# Nanobody variants against ribosomal silencing factor RsfS

The target is ribosomal silencing factor RsfS: MSSLERACLCARVCEQFKGQDIVVLDVTKITPLFDYFIITTANNQRQAHAIAEEIRVLMKQDHANRRNIEGKDSNWILGDYGDVVLHIFTDDARELYDLERLWGDAPQLDWQSHKPADSQ

The starting nanobody, numbered sequentially along its chain: QVQLQESGGGLVQPGGSLRLSCAASGFTFSDDVMSWVRQAPEKGLEWVSTITQDGSETYYKDSVKGRFTVSRDNAKNTLYLQMNSLKPEDAAQYYCARPDFGRIGLYIKGGGLRGQGTQVTVSS

Predicted starting complex, target first:
């Protein structure tokens, strides 16, 4: 899968697990280090862990460049999968850290209109 | 111990210029993509500029393109931001940061992923 397809897959998992305010930021024109950030809000730790674990399992096939999940029991879970980075916040932490402002020049991807070609 | 120390901020009039510096130690500076971020009072952090390891590529937020220039001197372990034609909306605490911005708080805990910052004030 491309990084675009992986980012959209992550967003769909967030939606499946009732993650709120799902945003995909396209950072490909801002930094050479990452392609997409996926940002969502979870209401509780069980929901946050479910999203993170499902995405971790799906991204396991990208084993050559994977990083671990950080902040697993905190108000900010970060899943670093190389070119795709997942951010799961509590509502208060999302407002405090405000990654959308930090990366305000990054276009927001319409992830709902994209489907992985090899999943059809 | 990883350390980043910003300097060169100050008070300028609109249209003025400042040159910020960031002294790095405790890591192989030339291996890292580096960025400038800023924070206005009571606001979140905002990305400003990024430069690749060898300085061959530079990236800027739209509102500073043509006014700001990021550069680095890997022999001196120093990152620079030349800020020209400063506007009141550029007033902020400016930080240099290593490439892993997704969780700036973790990198501060990790011993200087960004420094204390340097204040830029633009007033009439």
């Amino acid at each position: 899968m491309s990084s675009l397809e992986r980012a959209c897959l992550c967003a769909r998992v967030c939606e499946q697990f009732k993650g709120q305010d799902i945003v995909v930021l396209d950072v490909t024109k801002i930094t050479p280090l990452f392609d997409y950030f996926i940002i969502t809000t979870a209401n509780n730790q069980r929901q946050a862990h479910a999203i993170a674990e499902e995405i971790r399992v799906l991204m396991k096939q990208d084993h050559a460049n994977r990083r671990n999940i950080e902040g697993k029991d905190s108000n900010w879970i970060l899943g670093d999968y190389g070119d795709v980075v997942l951010h799961i916040f509590t509502d208060d932490a999302r407002e405090l850290y405000d990654l959308e402002r930090l990366w305000g020049d990054a276009p927001q991807l319409d992830w709902q209109s994209h489907k992985p070609a090899d999943s059809q | 111990q990883v350390q980043l120390q910003e300097s060169g901020g100050g008070l300028v009039q609109p249209g003025g210029s400042l040159r910020l510096s960031c002294a790095a130690s405790g890591f192989t500076f030339s291996d890292d993509v580096m960025s400038w971020v800023r924070q206005a009072p009571e606001k979140g952090l905002e990305w400003v500029s990024t430069i690749t390891q060898d300085g061959s590529e530079t990236y800027y937020k739209d509102s500073v393109k043509g006014r700001f220039t990021v550069s680095r001197d890997n022999a001196k372990n120093t990152l620079y931001l030349q800020m020209n034609s400063l506007k009141p909306e550029d007033a902020a605490q400016y930080y240099c940061a290593r490439p892993d911005f997704g969780r700036i708080g973790l990198y501060i805990k990790g011993g200087g992923l960004r420094g204390q910052g340097t204040q830029v004030t633009v007033s009439s």

All structures and outcomes here come from computational prediction and evaluation of the interface, not from measurement.

## CDR3 and CDR2

The first variant, p.Tyr107Phe in CDR3, is a poorer predicted binder than the starting design. Binder Tyr107 has no consistent contact with the target, and with its hydroxyl removed the complex can no longer be modelled with confidence. The contacts do not explain this, and the starting sequence remains the working design.

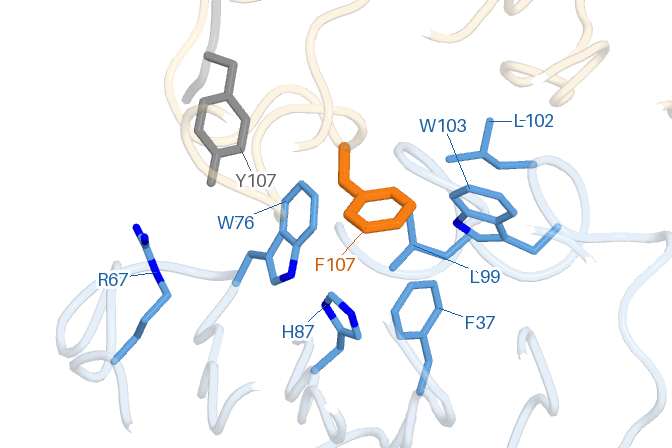
The p.Tyr107Phe variant laid onto the earlier pose, with the old side chain gray, the new one orange, and target residues including Trp76, Leu102 and Trp103 blue. Dashes in these pictures mark polar contacts in a single prediction; the discussion ignores those that don't recur across predictions.

With p.Pro99Thr, also in CDR3, computed binding goes down sharply. Binder Pro99 rests against target Leu33, whereas the threonine variant has no reliable placement. A small, polar side chain may be a poor partner for that leucine, so proline stays.

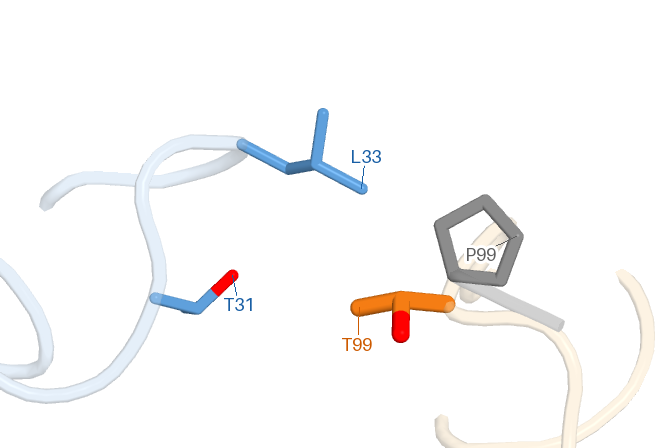
The p.Pro99Thr change beside target Thr31 and Leu33.

The CDR2 change p.Thr52Asp is strongly disfavored by the calculation. Binder Thr52 lies against target Pro32, and with aspartate the binding mode becomes uncertain. A proline ring offers no charge or hydrogen bond donor to a carboxylate, so the likely cost is removing water from a charged group without compensation.

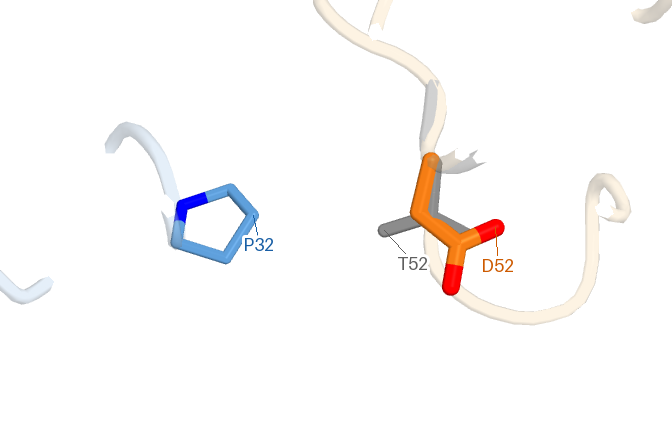
The p.Thr52Asp variant laid onto the earlier pose, with target Pro32.

Back in CDR3, p.Asp100Val makes predicted binding weaker. Binder Asp100 has no regular partner on the target, and the valine variant cannot be positioned with confidence. An aspartate can help shape a loop without touching the target, although that is only a possibility here.

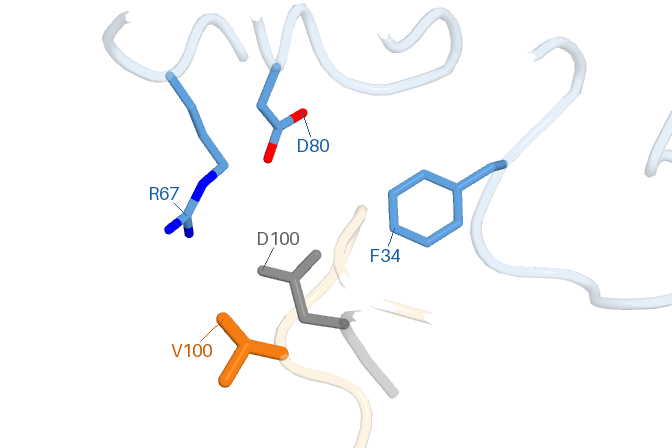
The p.Asp100Val variant overlaid on the earlier pose, with target Phe34, Arg67 and Asp80.

An aromatic residue at the same site, p.Asp100Trp, gives a much poorer predicted binder. Again no trustworthy complex emerges, so no contact can be assigned to the indole. Its bulk might account for the larger drop than with valine.

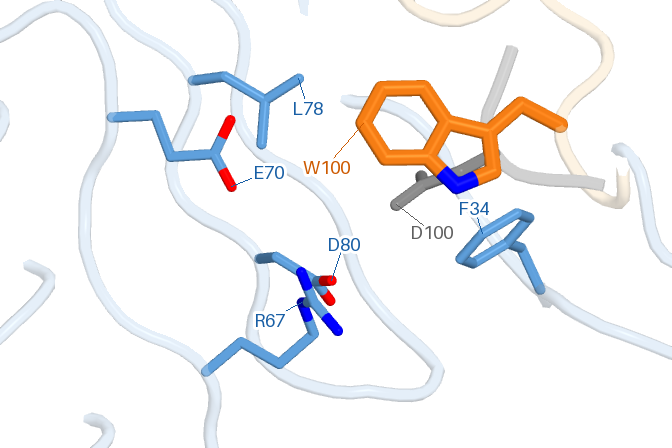
The p.Asp100Trp variant overlaid on the earlier pose, with target Phe34, Arg67, Glu70, Leu78 and Asp80.

The p.Asp100Ile variant is disfavored by the calculation, and its placement is also unresolved. Three hydrophobic replacements have now lost to aspartate, which suggests that its polarity or its effect on loop shape matters. The working design keeps Asp100.

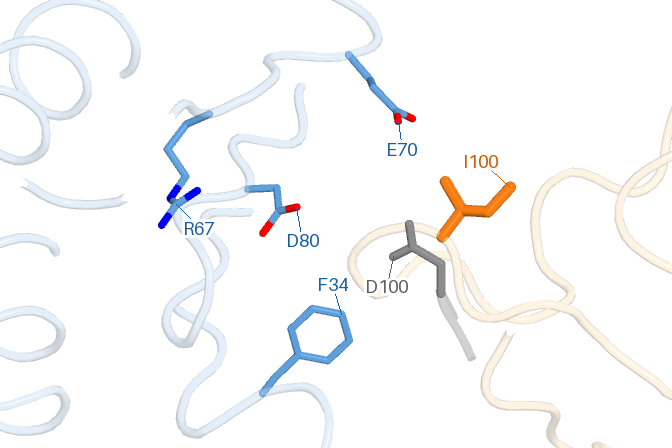
The p.Asp100Ile change with target Phe34, Arg67, Glu70 and Asp80.

Further along CDR3, p.Arg103Ile sends computed binding down. Binder Arg103 only grazes target Glu70, Gly71 and Leu78, and the isoleucine variant has no dependable binding mode. Even a loosely placed positive charge may be useful near that glutamate.

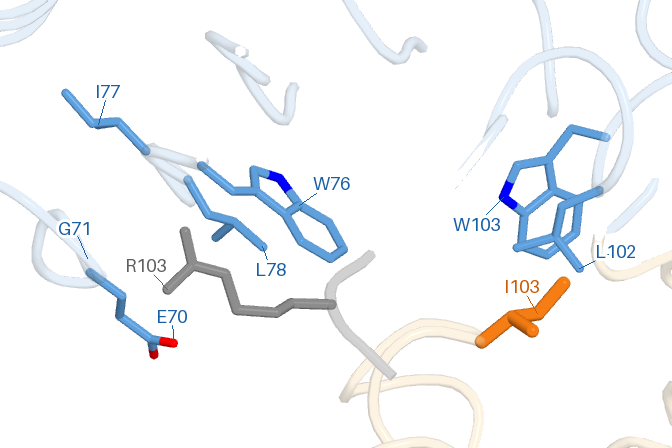
The p.Arg103Ile variant laid onto the earlier pose, with target residues including Glu70, Gly71 and Leu78.

For p.Arg103Leu, predicted binding is likewise weaker. The arginine's light contacts again give way to an uncertain complex. Leucine branches farther from the backbone than isoleucine, so the shared loss of charge and reach is a likelier cause than branching. Binder Arg103 is retained.

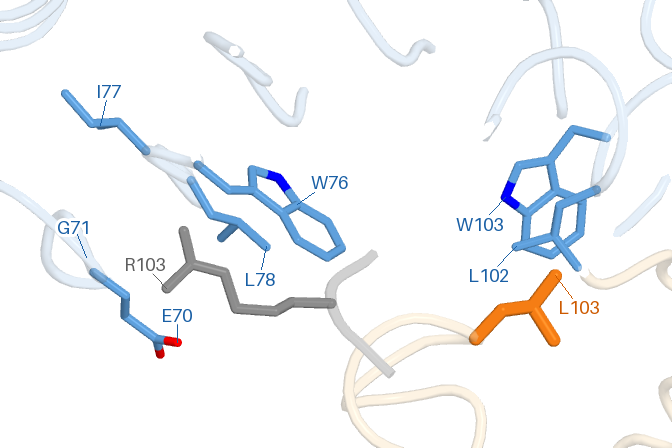
The p.Arg103Leu variant laid onto the earlier pose, with target residues including Glu70, Trp76 and Leu78.

## Around target Leu33 and Tyr97

The CDR3 change p.Pro99Leu gives a better predicted binder. Where proline touches only target Leu33, binder Leu99 reaches target Leu33, Phe34 and Trp103. Contacts also appear elsewhere: the backbone of binder Gly44 hydrogen bonds to target Arg101, binder Phe101 meets target Asp80, and binder Arg103 settles against target Leu78.

Since threonine fares badly here, simply removing proline is not enough. The more plausible reading is that a longer, nonpolar side chain fills this aliphatic and aromatic patch. Leu99 enters the working design.

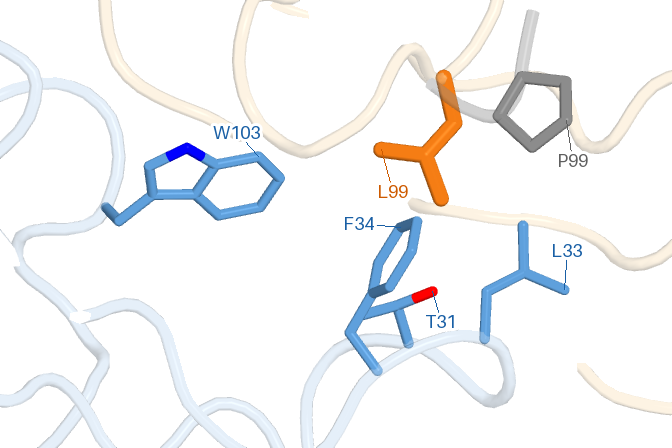
The p.Pro99Leu change with target Thr31, Leu33, Phe34 and Trp103.

On that background, p.Gly105Ala in CDR3 is favored by the calculation. Binder Gly105 has no lasting contact, while alanine lies against target Tyr97, and binder Arg103 gains a contact with target Glu70. The methyl group gives the tyrosine ring a small nonpolar partner, and it may also restrain a loop that glycine leaves flexible. Ala105 is carried forward with Leu99.

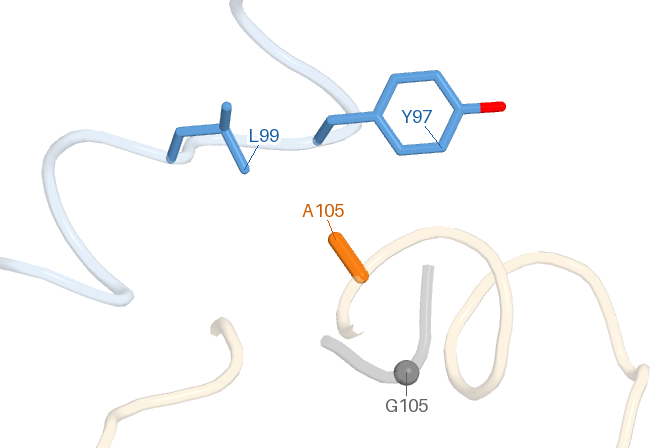
The p.Gly105Ala change with target Tyr97 and Leu99.

In CDR1, p.Val33Leu makes predicted binding much weaker. Binder residue 33 contacts target Leu33 whether it is valine or leucine, so the extra carbon finds no new partner. Meanwhile binder Leu99 loses its contact with that same target leucine, and framework Trp47 of the binder loses one with target Asp105. Crowding by the longer side chain is a possible cause, and the working design keeps Val33.

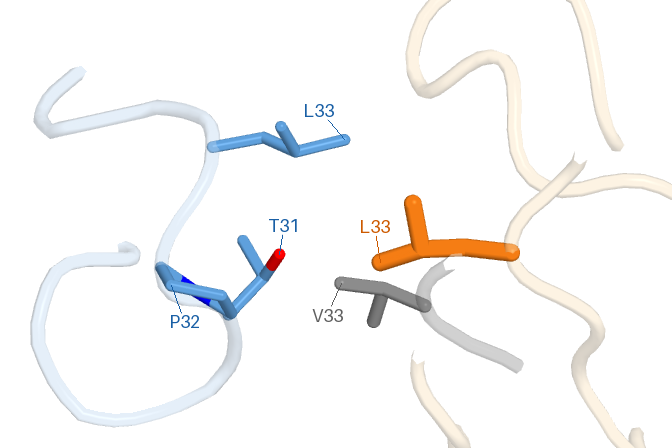
The binder's p.Val33Leu change with target Thr31, Pro32 and Leu33.

## Around target Trp76 and Pro32

Made in the working design that carries Leu99 and Ala105, p.Tyr107Phe sends computed binding up. Neither tyrosine nor phenylalanine holds a steady contact with the target, but the nanobody shifts its position. Binder Ile108 now meets target Trp76 and Tyr97, and binder Val37 in the framework meets target Leu102. In exchange, binder Trp47, Leu99 and Arg103 give up contacts with target Asp105, Leu33 and Glu70, respectively.

The benefit appears to be indirect, perhaps from better seating of nonpolar side chains, and Phe107 joins the working design. The same change is disfavored in the starting sequence, so its effect depends on the rest of the loop. Note also that both contacts lost with p.Val33Leu are lost here too, so their loss alone is a weak explanation for that earlier drop.

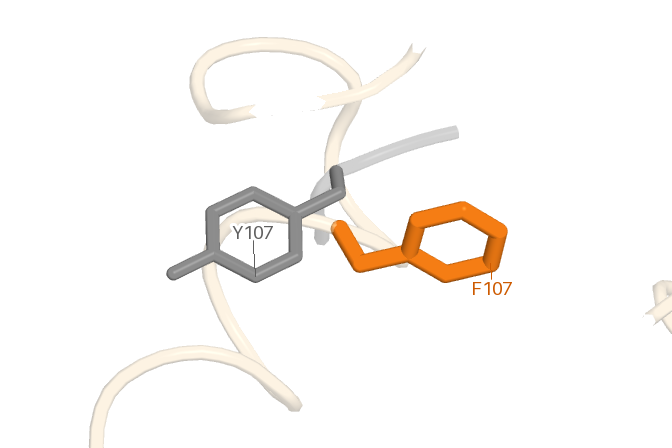
The p.Tyr107Phe change, with no target residue close enough to be drawn.

In CDR2, p.Thr52His yields a much poorer predicted binder. Binder Thr52 now only brushes target Pro32, and histidine makes fuller contact with it, so the contacts do not explain the result. Taken with aspartate, it suggests that this site suits a small, uncharged side chain. Thr52 stays.

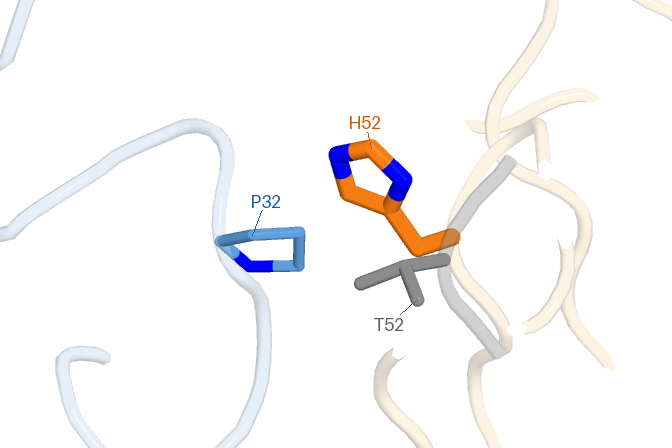
The p.Thr52His change beside target Pro32.

The calculation strongly disfavors p.Lys109Trp in CDR3. Binder Lys109 lies against target Trp76 and Tyr97, while tryptophan finds no stable partner. Binder Leu106 picks up a contact with target Trp76, but binder Ile108 loses target Trp76, Tyr97 and Leu102.

Lysine has a slender, flexible hydrocarbon stem that can lie along aromatic rings, and its charge can interact favorably with them. A rigid indole probably cannot fit the same way, and it seems to dislodge its neighbor as well. The change is not kept.

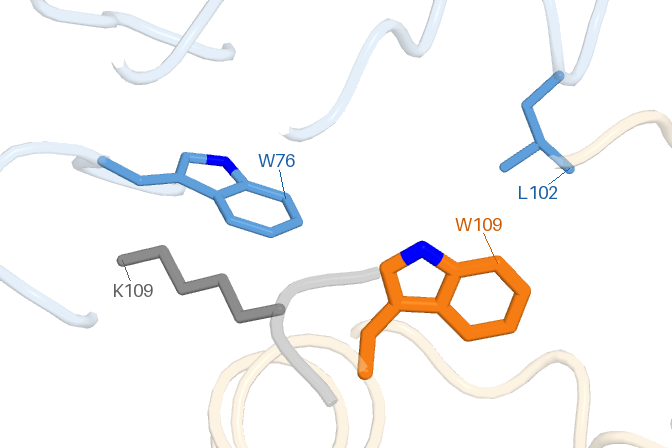
The p.Lys109Trp change, with the old binder laid onto the new pose and target Trp76 and Leu102 drawn.

With p.Lys109Pro, computed binding goes down steeply. Proline keeps neither of the lysine's aromatic contacts, and the nanobody moves. Binder Leu99 regains target Leu33, and binder Arg103 forms a salt bridge with target Glu70 and touches target Leu78. However, binder Ala105 loses target Trp76, and binder Ile108 loses both target Trp76 and Tyr97.

The new salt bridge apparently cannot make up for pulling away from this aromatic surface. Proline's short reach and constrained backbone could both contribute, and lysine remains.

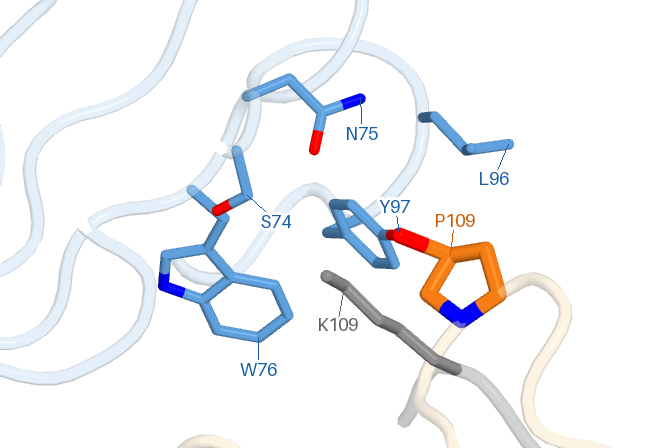
The p.Lys109Pro change with target Ser74, Asn75, Trp76, Leu96 and Tyr97.

Predicted binding is much weaker for p.Lys109Phe. In place of the lysine's contacts with target Trp76 and Tyr97, there is no reliable complex to inspect. The result fits the inference from tryptophan and proline, that this position needs lysine's flexibility, reach or charge, though these variants cannot separate the three. Lys109 is retained.

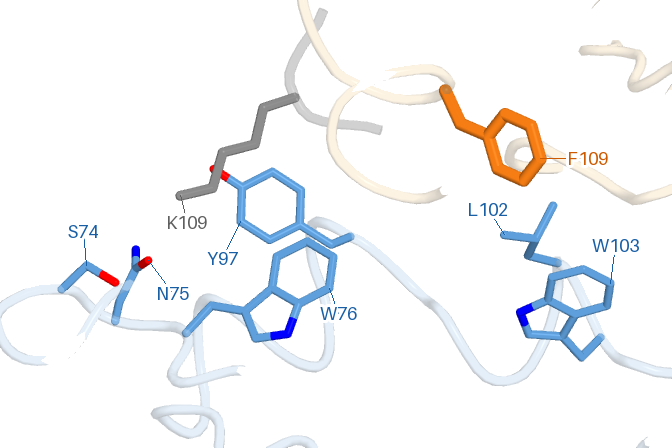
The p.Lys109Phe variant laid onto the earlier pose, with target residues including Trp76, Tyr97 and Leu102.

## The whole interface

The best design overall is p.Pro99Leu/p.Gly105Ala/p.Tyr107Phe, which is far superior by the score to the starting nanobody and has a confidently predicted interface.

Its sequence is: QVQLQESGGGLVQPGGSLRLSCAASGFTFSDDVMSWVRQAPEKGLEWVSTITQDGSETYYKDSVKGRFTVSRDNAKNTLYLQMNSLKPEDAAQYYCARLDFGRIALFIKGGGLRGQGTQVTVSS

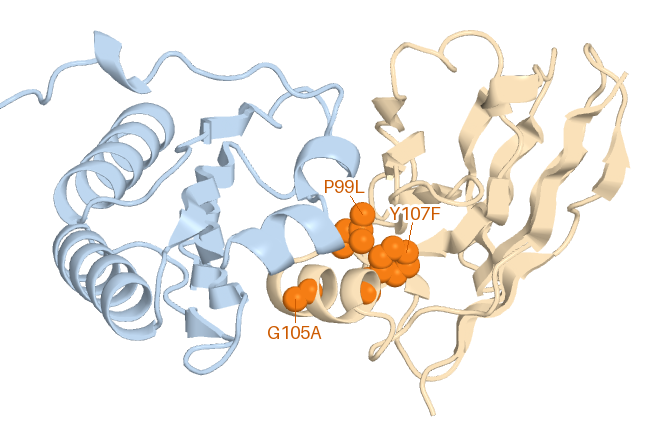
The whole final complex, with the target pale blue, the binder pale orange and the side chains that differ from the start as orange spheres.

The predictions favor a binder that engages RsfS with both framework and loops. In the framework, binder Leu45 and Trp47 form backbone hydrogen bonds with the backbone of target Leu102, and binder Gly44 bonds to target Arg101. Binder Trp47 also covers target Ile30, Leu102 and Trp103, with binder Val37 adding to the cover of Leu102, while binder Lys61 forms a salt bridge with target Asp105. In CDR2, Tyr59 lies across target Lys29, Ile30 and Pro32. These binder positions are never varied, so their importance is inferred from modelled contacts alone.

In CDR3, the predictions favor nonpolar side chains sized to the target's aromatic surface: leucine at 99, which ends up against target Trp103, and alanine at 105, which ends up against target Trp76. Binder Ile104, Ile108 and Lys109 also gather around Trp76, the last two reaching target Tyr97, and binder Phe101 spans target Glu70 and Leu78 to Asp80. Phenylalanine at binder position 107 is favored with Leu99 and Ala105 in place, but not in the starting loop.

The predictions do not reward added bulk or hydrophobicity everywhere. They favor keeping binder Val33 and Thr52 compact and uncharged next to target Pro32 and Leu33. They argue against threonine at binder position 99, hydrophobic replacements for binder Asp100 or Arg103, and an aromatic residue or proline in place of binder Lys109.